# Fitting a minibinder to glutathione-dependent dehydroascorbate reductase

This site on glutathione-dependent dehydroascorbate reductase mixes oily side chains with charged ones, mostly acidic. How can a helical minibinder cover the former without leaving the latter stripped of water and unpaired? All structures and binding outcomes here are computed, not measured.

Target: MNSTRRSKMTVFSDPICPFSHQIRIILHEKEIDANIESLTEGNWPEEVAIANPYGIGPTLFDRDLVLFNASVIAEYLDERFPHPPLMPVDPVARAKTRLMLYRVDKDWYSHWNVISGREKGNVSKARKTIQEDLTVLAPLFEDSAFFMGDEFSILDCTLAPLLWRLPALKIKLPASAAAVEKYAQKIFRRESFQLSLTPAEKAMR

Starting binder: SEEMIAKLKKILKDLQAMVAELLAAGNGEELEEETESLIHQVEWAIFLVEMAGHGVTPKQKEATDKMIEILEAEKRALQAR

Structure prediction before any mutation:
């Protein structure tokens, strides 16, 4: 196995994992010159498997630094490469953003884990919860430039991979949730998002 | 915003009371699950309104009022059952 120390930042990224997708969007938004190495299901390089004991999501190597967990990696990248900023500067606004990230992960990405078979649970209920939450909250997506703000942010990077996957998850939003679809299309049209898509992710639509 | 949050908290309180009654009665498992789902949605709505704070635009207020009307209507539908 090679040393974990590298001369160029490397992100090991699963081609269909939404958590890896979040990081690929950030890399392209910030135009970070990093190696994006594709992971093979069931055959992770030993150094990656050791570094990321949970077997899911992206793993980042930046010289001697080794990180896993998309939220941790995302904030590291935003601090390491501050332009364009994906987090607000104000401590209160930062705390609110982190709470939003926590809720999206806890309340929605937890259901992706169930639907995808990575965790046991009621698949039908998981799909219904995501659909109903997005539908009820749809009015809050009206006339918003980006998720909960006027600036593209880490929240958009986190939510967009889930919204991209709705058809593959067999989640169909009703007409009353059209504002969510309109928001999603706005993010999907960004060059960073388009560049972030793997062939497998393009096939999801 | 304070007024919107107060409305949402009242909806939440009513739904929580409904769950308590359903649990005490020991029947209505389907209605209990639907009521818990709506509680989850109201909690999300409160959270989002609190995160928006003072910067609410007239369009954001309109969207929030529309969401509150939807949640209130869903509560009433469950109460009628």
């Amino acid at each position: 196995m090679n040393s974990t120390r590298r001369s160029k930042m490397t992100v090991f990224s699963d081609p269909i994992c939404p958590f890896s997708h979040q990081i690929r969007i950030i890399l392209h938004e910030k135009e970070i010159d990093a190696n994006i190495e594709s992971l093979t299901e069931g055959n992770w390089p030993e150094e990656v498997a050791i570094a990321n004991p949970y077997g899911i999501g992206p793993t980042l190597f930046d010289r001697d630094l080794v990180l896993f967990n998309a939220s941790v990696i995302a904030e590291y990248l935003d601090e390491r490469f501050p332009h364009p900023p994906l987090m607000p500067v104000d401590p209160v606004a930062r705390a609110k953003t982190r709470l939003m990230l926590y809720r999206v992960d806890k309340d929605w990405y937890s259901h992706w884990n169930v639907i995808s078979g990575r965790e046991k649970g009621n698949v039908s209920k998981a799909r219904k919860t995501i659909q109903e939450d997005l539908t009820v909250l749809a009015p809050l997506f009206e006339d918003s430039a980006f998720f909960m703000g006027d600036e593209f942010s880490i929240l958009d990077c986190t939510l967009a991979p889930l919204l991209w996957r709705l058809p593959a998850l067999k989640i169909k939003l009703p007409a009353s949730a059209a504002a969510v679809e309109k928001y999603a299309q706005k993010i999907f049209r960004r060059e960073s998002f388009q560049l972030s898509l793997t062939p497998a992710e393009k096939a999801m639509r | 915003s304070e007024e919107m949050i107060a409305k949402l908290k009242k909806i939440l309180k009513d739904l929580q009371a409904m769950v308590a009654e359903l649990l005490a009665a020991g029947n209505g498992e389907e209605l209990e699950e639907e009521t818990e789902s709506l509680i989850h949605q109201v909690e999300w709505a409160i959270f989002l309104v609190e995160m928006a704070g003072h910067g609410v635009t007239p369009k954001q207020k309109e969207a929030t009022d529309k969401m509150i009307e939807i949640l209130e209507a869903e509560k009433r539908a469950l109460q009628a059952r």

Residues cited with numbers up to 81 are the binder's, and higher numbers are the target's. Each variant is built on and compared with the current lead, initially the starting binder.

## 1. A52M and K59R

Q: A52 in helix 2 has no stable contact, while K59 in helix 3 rests against target D143. Do A52M and K59R damage binding?

A: They don't; predicted binding improves greatly, and this becomes the current lead. M52 reaches M148, and R59 adds a hydrogen bond to D143's backbone. Either could explain the gain.

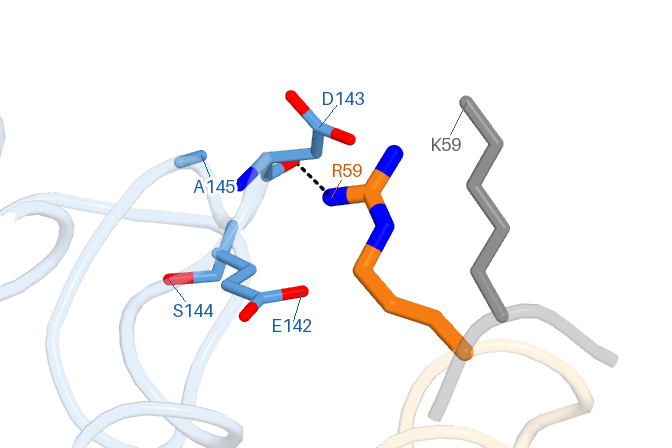
K59R beside target E142, D143 and S144, with the old side chain gray, the new orange and the target blue. Each close-up shows one of several predicted models, with close polar atoms joined by dashes; the text goes by what most predictions agree on, which may be fewer bonds.

## 2. W44F and G53Q

Q: W44 in helix 2 nestles among target R103, V104, W108 and L137, hydrogen-bonding to D107 and D133. Loop residue G53 grazes K96. Up, down or flat: binding after W44F and G53Q?

A: Far down, as predicted. F44 keeps some packing but cannot donate a side-chain hydrogen bond, a likely cost. Q53 only brushes A93.

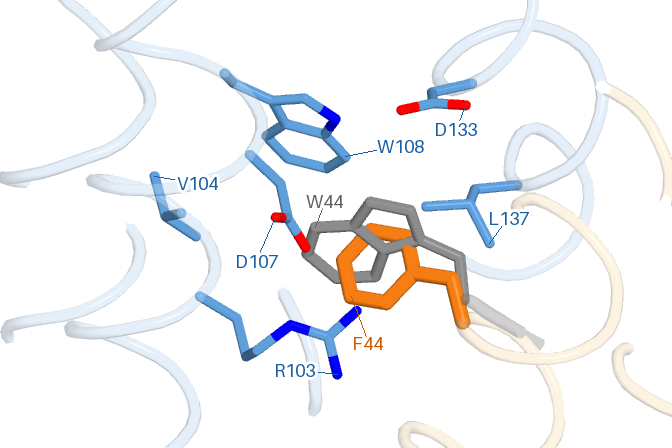
W44F amid target R103, D107, W108 and D133.

## 3. F47V and A63M

Q: F47 in helix 2 covers target L99, M100 and R103, and A63 in helix 3 meets P139 and L140. Tighter or looser after F47V and A63M?

A: Much looser in the model. V47 retains only M100, while M63 touches P139 and E142. Valine probably covers too little of the oily patch.

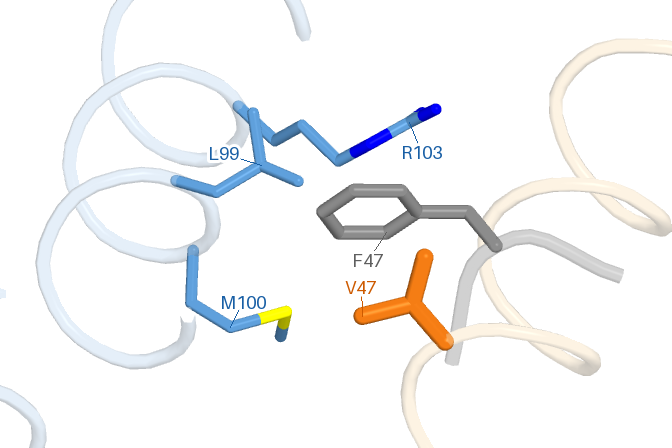
F47V beside target L99, M100 and R103.

## 4. F47V and M67H

Q: F47 lies over target L99, M100 and R103, and M67 in helix 3 over L137, P139 and L140. Could you say whether F47V and M67H hurt the interaction?

A: Yes, they are predicted to hurt badly. The binder shifts, V47 loses L99, and H67 meets T135 and V136 instead. Both substitutions plausibly erode hydrophobic packing.

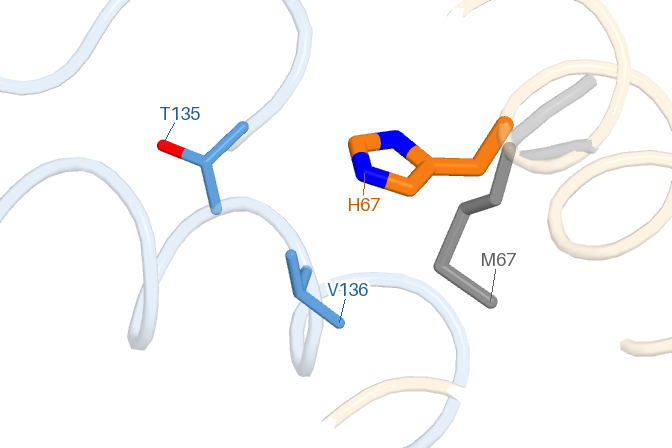
M67H near target T135 and V136, with the old binder overlaid on the new pose.

## 5. L48F and R59E

Q: L48 in helix 2 contacts target M100, L137, L140, F147 and M148, while R59 bonds to D143's backbone. Do L48F and R59E damage binding?

A: They do; predicted binding suffers. F48 keeps the same partners. E59 loses the hydrogen bond and puts an acid beside D143, perhaps the greater problem.

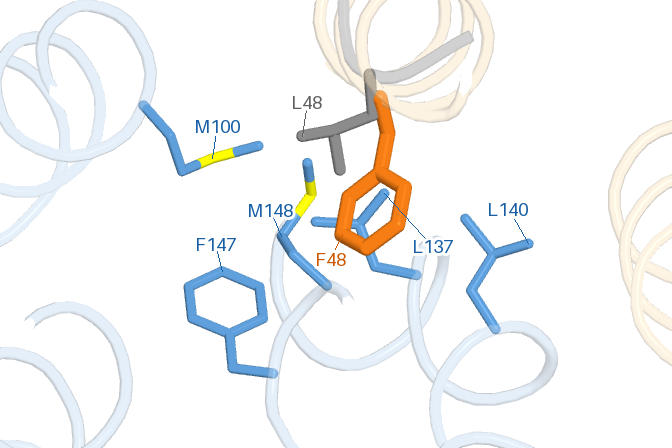
L48F among target M100, L137, L140, F147 and M148.

## 6. S37K and R59K

Q: S37 in helix 2 hydrogen-bonds to target E132, and R59 to D143's backbone. Up, down or flat after S37K and R59K?

A: Predicted binding goes down. K37 forms a salt bridge with E132, which may not compensate for the backbone bond that K59 lacks.

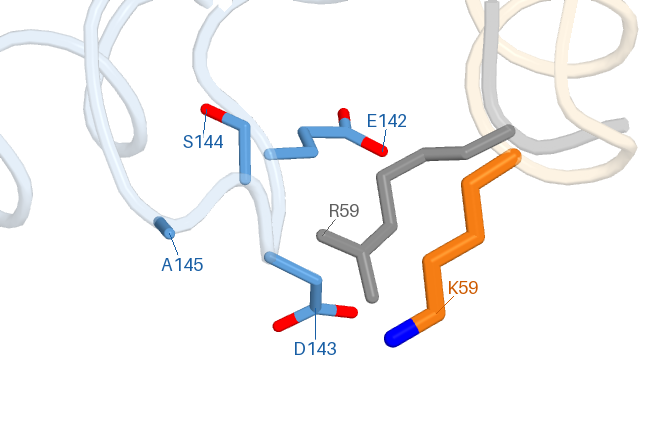
R59K beside target E142, D143 and S144.

## 7. I70E and Q79E

Q: In helix 3, I70 skims target V136 and P139, while Q79 has no lasting contact. Tighter or looser after I70E and Q79E?

A: Far looser, by prediction. Neither glutamate finds a partner, and packing slips elsewhere, including L48 against M100. The acidic site may repel the added charge.

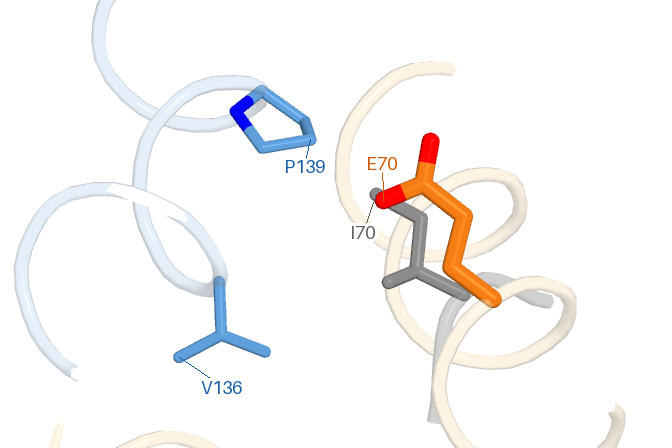
I70E near target V136 and P139.

## 8. W44H and M51L

Q: W44 bonds to target D107 and D133. M51 in helix 2 touches K96, L99 and M100, with a backbone hydrogen bond to K96. Are W44H and M51L likely to hurt?

A: Yes, the predicted loss is large. H44 keeps the D107 bond but loses D133 and V104, while L51 merely contacts K96 and M148. Shorter reach may matter at both positions.

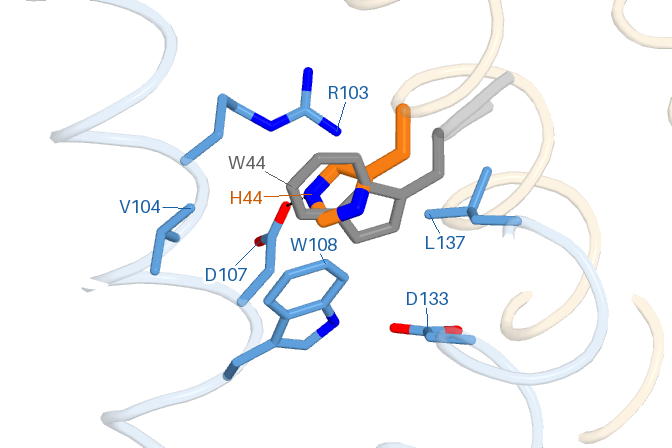
W44H amid target V104, D107, W108 and D133.

## 9. H40E and A63M

Q: H40 in helix 2 hydrogen-bonds to target D133, and A63 abuts P139 and L140. Assess whether H40E and A63M damage binding.

A: They do; modelled binding weakens. M63 keeps alanine's partners, but E40 sits close to D133, and W44 loses its D107 bond. Like-charge repulsion is a likely cause.

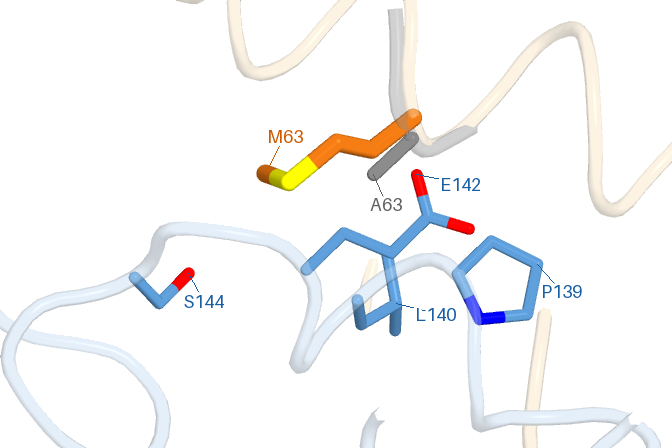
A63M beside target P139 and L140.

## 10. H40N and V49L

Q: H40 bonds to target D133, while V49 in helix 2 has no regular partner. Up, down or flat after H40N and V49L?

A: Up in the prediction, making this the current lead. Neutral N40 preserves the bond, and L49 reaches L140. The added oily contact may help, although neighboring contacts also rearrange and W44 loses its D107 bond.

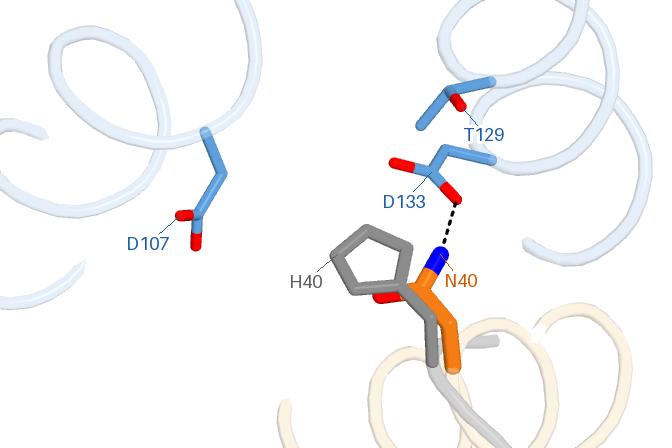
H40N near target D107, T129 and D133.

## 11. Q41R and M67L

Q: Q41 in helix 2 bonds to target E132 and touches V136, while M67 covers V136 and P139. Tighter or looser after Q41R and M67L?

A: Much looser, as computed, although R41 salt-bridges to E132 and L67 keeps its partners. M51 and M52 lose M148, and V56 loses L140, suggesting a disturbed fit farther along.

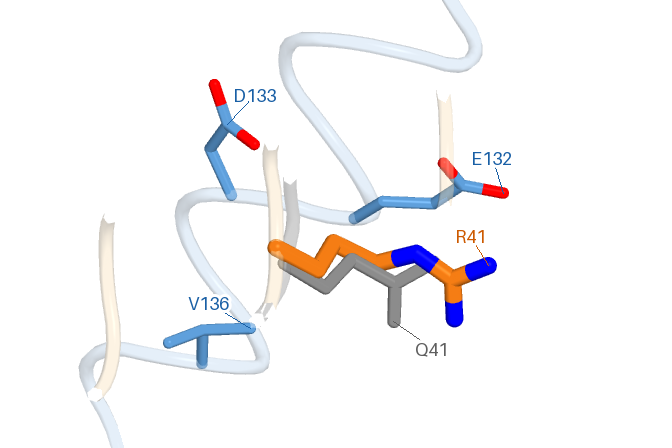
Q41R beside target E132, D133 and V136.

## 12. W44D and A63I

Q: W44 lies against target M100, R103, D107, W108 and L137 and bonds to D133. A63 touches P139. Would you expect W44D and A63I to hurt?

A: Yes, severely in the prediction, which yields no reliable binding arrangement. Replacing a large ring with a small acid near target acids is probably costly.

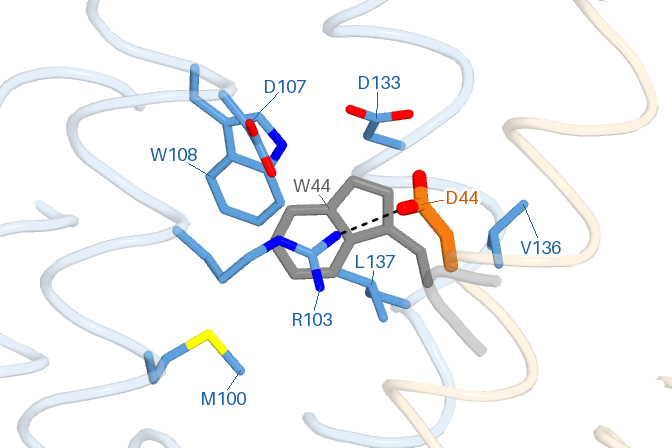
W44D with target R103, D107, W108 and D133.

## 13. L48M and T57N

Q: L48 contacts target L137, L140, F147 and M148, while loop residue T57 has no stable partner. Do L48M and T57N damage binding?

A: They don't; predicted binding is stable, and the current lead stays. M48 keeps those contacts, and N57 bonds to the backbone of E142 and D143. Lost packing by M52 and V56 may offset this.

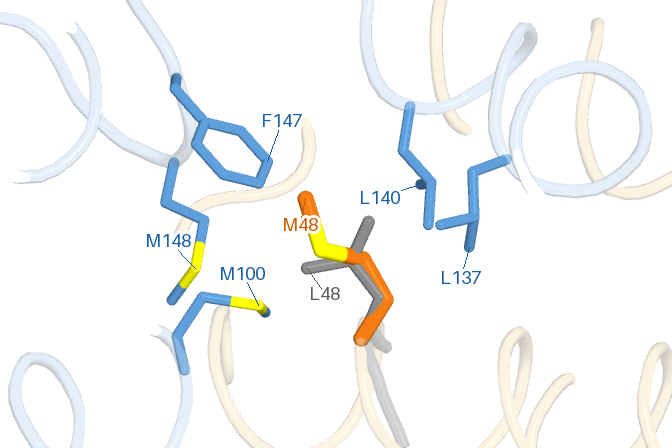
L48M among target L137, L140, F147 and M148.

## 14. F47I and L48V

Q: F47 covers target L99, M100 and R103, and L48 covers L137, L140, F147 and M148. Up, down or flat after F47I and L48V?

A: Sharply down in the model. I47 loses L99, V48 keeps only L140, and hydrogen bonds to E132 disappear. Losing the ring may matter, and these beta-branched residues also tend to suit helices less well.

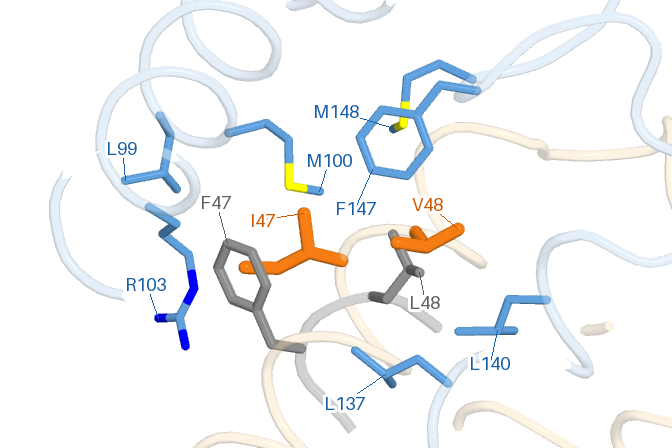
F47I and L48V near target L99, M100, L140 and M148.

## 15. G28D and T35V

Q: Neither G28 in a loop nor T35 in helix 2 steadily touches the target. Tighter or looser after G28D and T35V?

A: Neither, really, by prediction, so the current lead stays. The new residues also lack partners, which probably explains it.

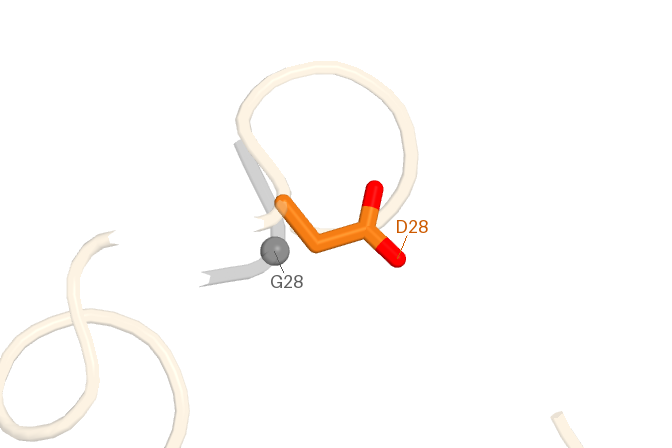
G28D, with no target residue close enough to draw.

## 16. T64S and L71Y

Q: In helix 3, T64 grazes target P139 and L140, and L71 rests on V136. Could you say whether T64S and L71Y hurt?

A: Yes, they are expected to. S64 only brushes P139, Y71 scarcely meets V136, and Q41 and W44 lose contacts. The bulkier tyrosine may fit poorly.

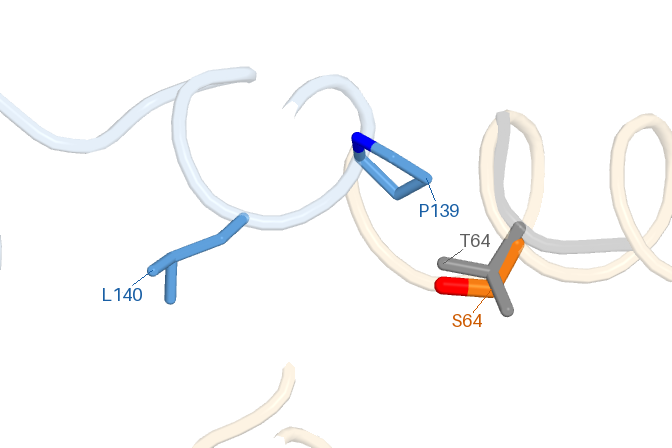
T64S beside target P139 and L140.

## 17. E34D and L48A

Q: E34 in helix 2 has no persistent contact, while L48 meets target L137, L140, F147 and M148. Assess whether E34D and L48A damage binding.

A: They don't; computed binding holds, and the current lead stays. D34 grazes K128, and A48 only skims the oily patch. A new E43 salt bridge to R103 and W44's restored D107 bond may compensate.

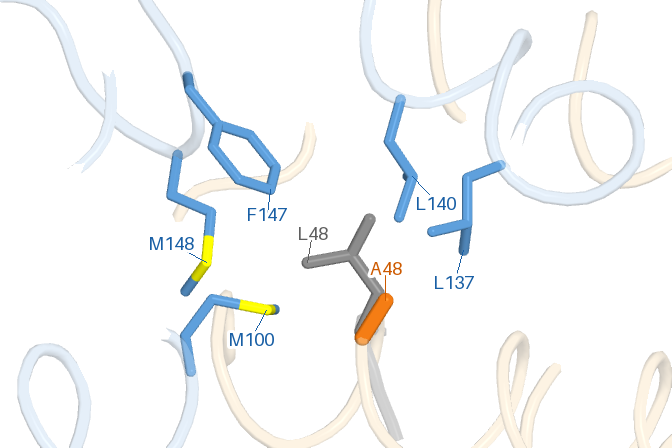
L48A near target M100, L137 and L140.

## 18. L48Y and R59Y

Q: L48 sits against target L137, L140, F147 and M148, and R59 salt-bridges to D143. Up, down or flat after L48Y and R59Y?

A: Down, as modelled. Y48 adds M100 and a bond to F147's backbone, while Y59 touches E142 and D143. Losing the salt bridge and some M52 and V56 packing may outweigh these gains.

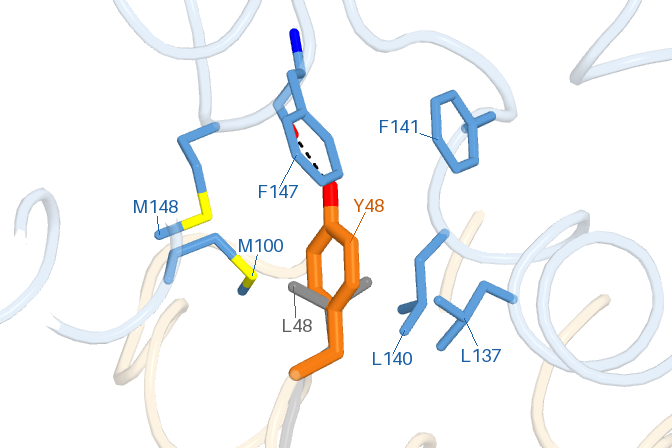
L48Y among target M100, L140, F147 and M148.

## What this target wants

The best predicted design is variant 10, carrying H40N, V49L, A52M and K59R: SEEMIAKLKKILKDLQAMVAELLAAGNGEELEEETESLINQVEWAIFLLEMMGHGVTPRQKEATDKMIEILEAEKRALQAR

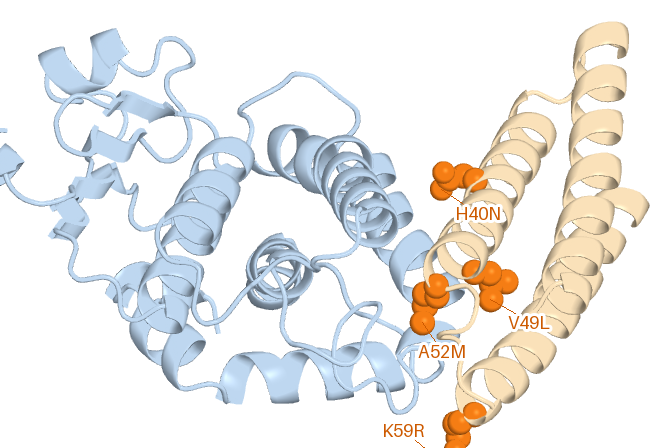
The final complex, with the target pale blue, the binder pale orange and changed side chains as orange spheres.

Substitutions come in pairs here, so individual preferences are inferences. The predictions favor an aromatic center on binder helix 2: W44 for packing and hydrogen bonding, and F47 over target L99 and M100. Every variant replacing either fares far worse. Around them, they favor oily L49, M51, M52, M67 and L71, with small A63 against target P139. Position 48, despite its broad contacts, tolerates methionine or alanine in the pairings tried.

Along the acidic edge, the predictions favor neutral hydrogen-bonding S37, N40 and Q41 facing target E132 and D133, and arginine at 59 facing D143. They disfavor adding acids near this edge or shrinking the aromatic center, and a new salt bridge alone does not ensure a gain.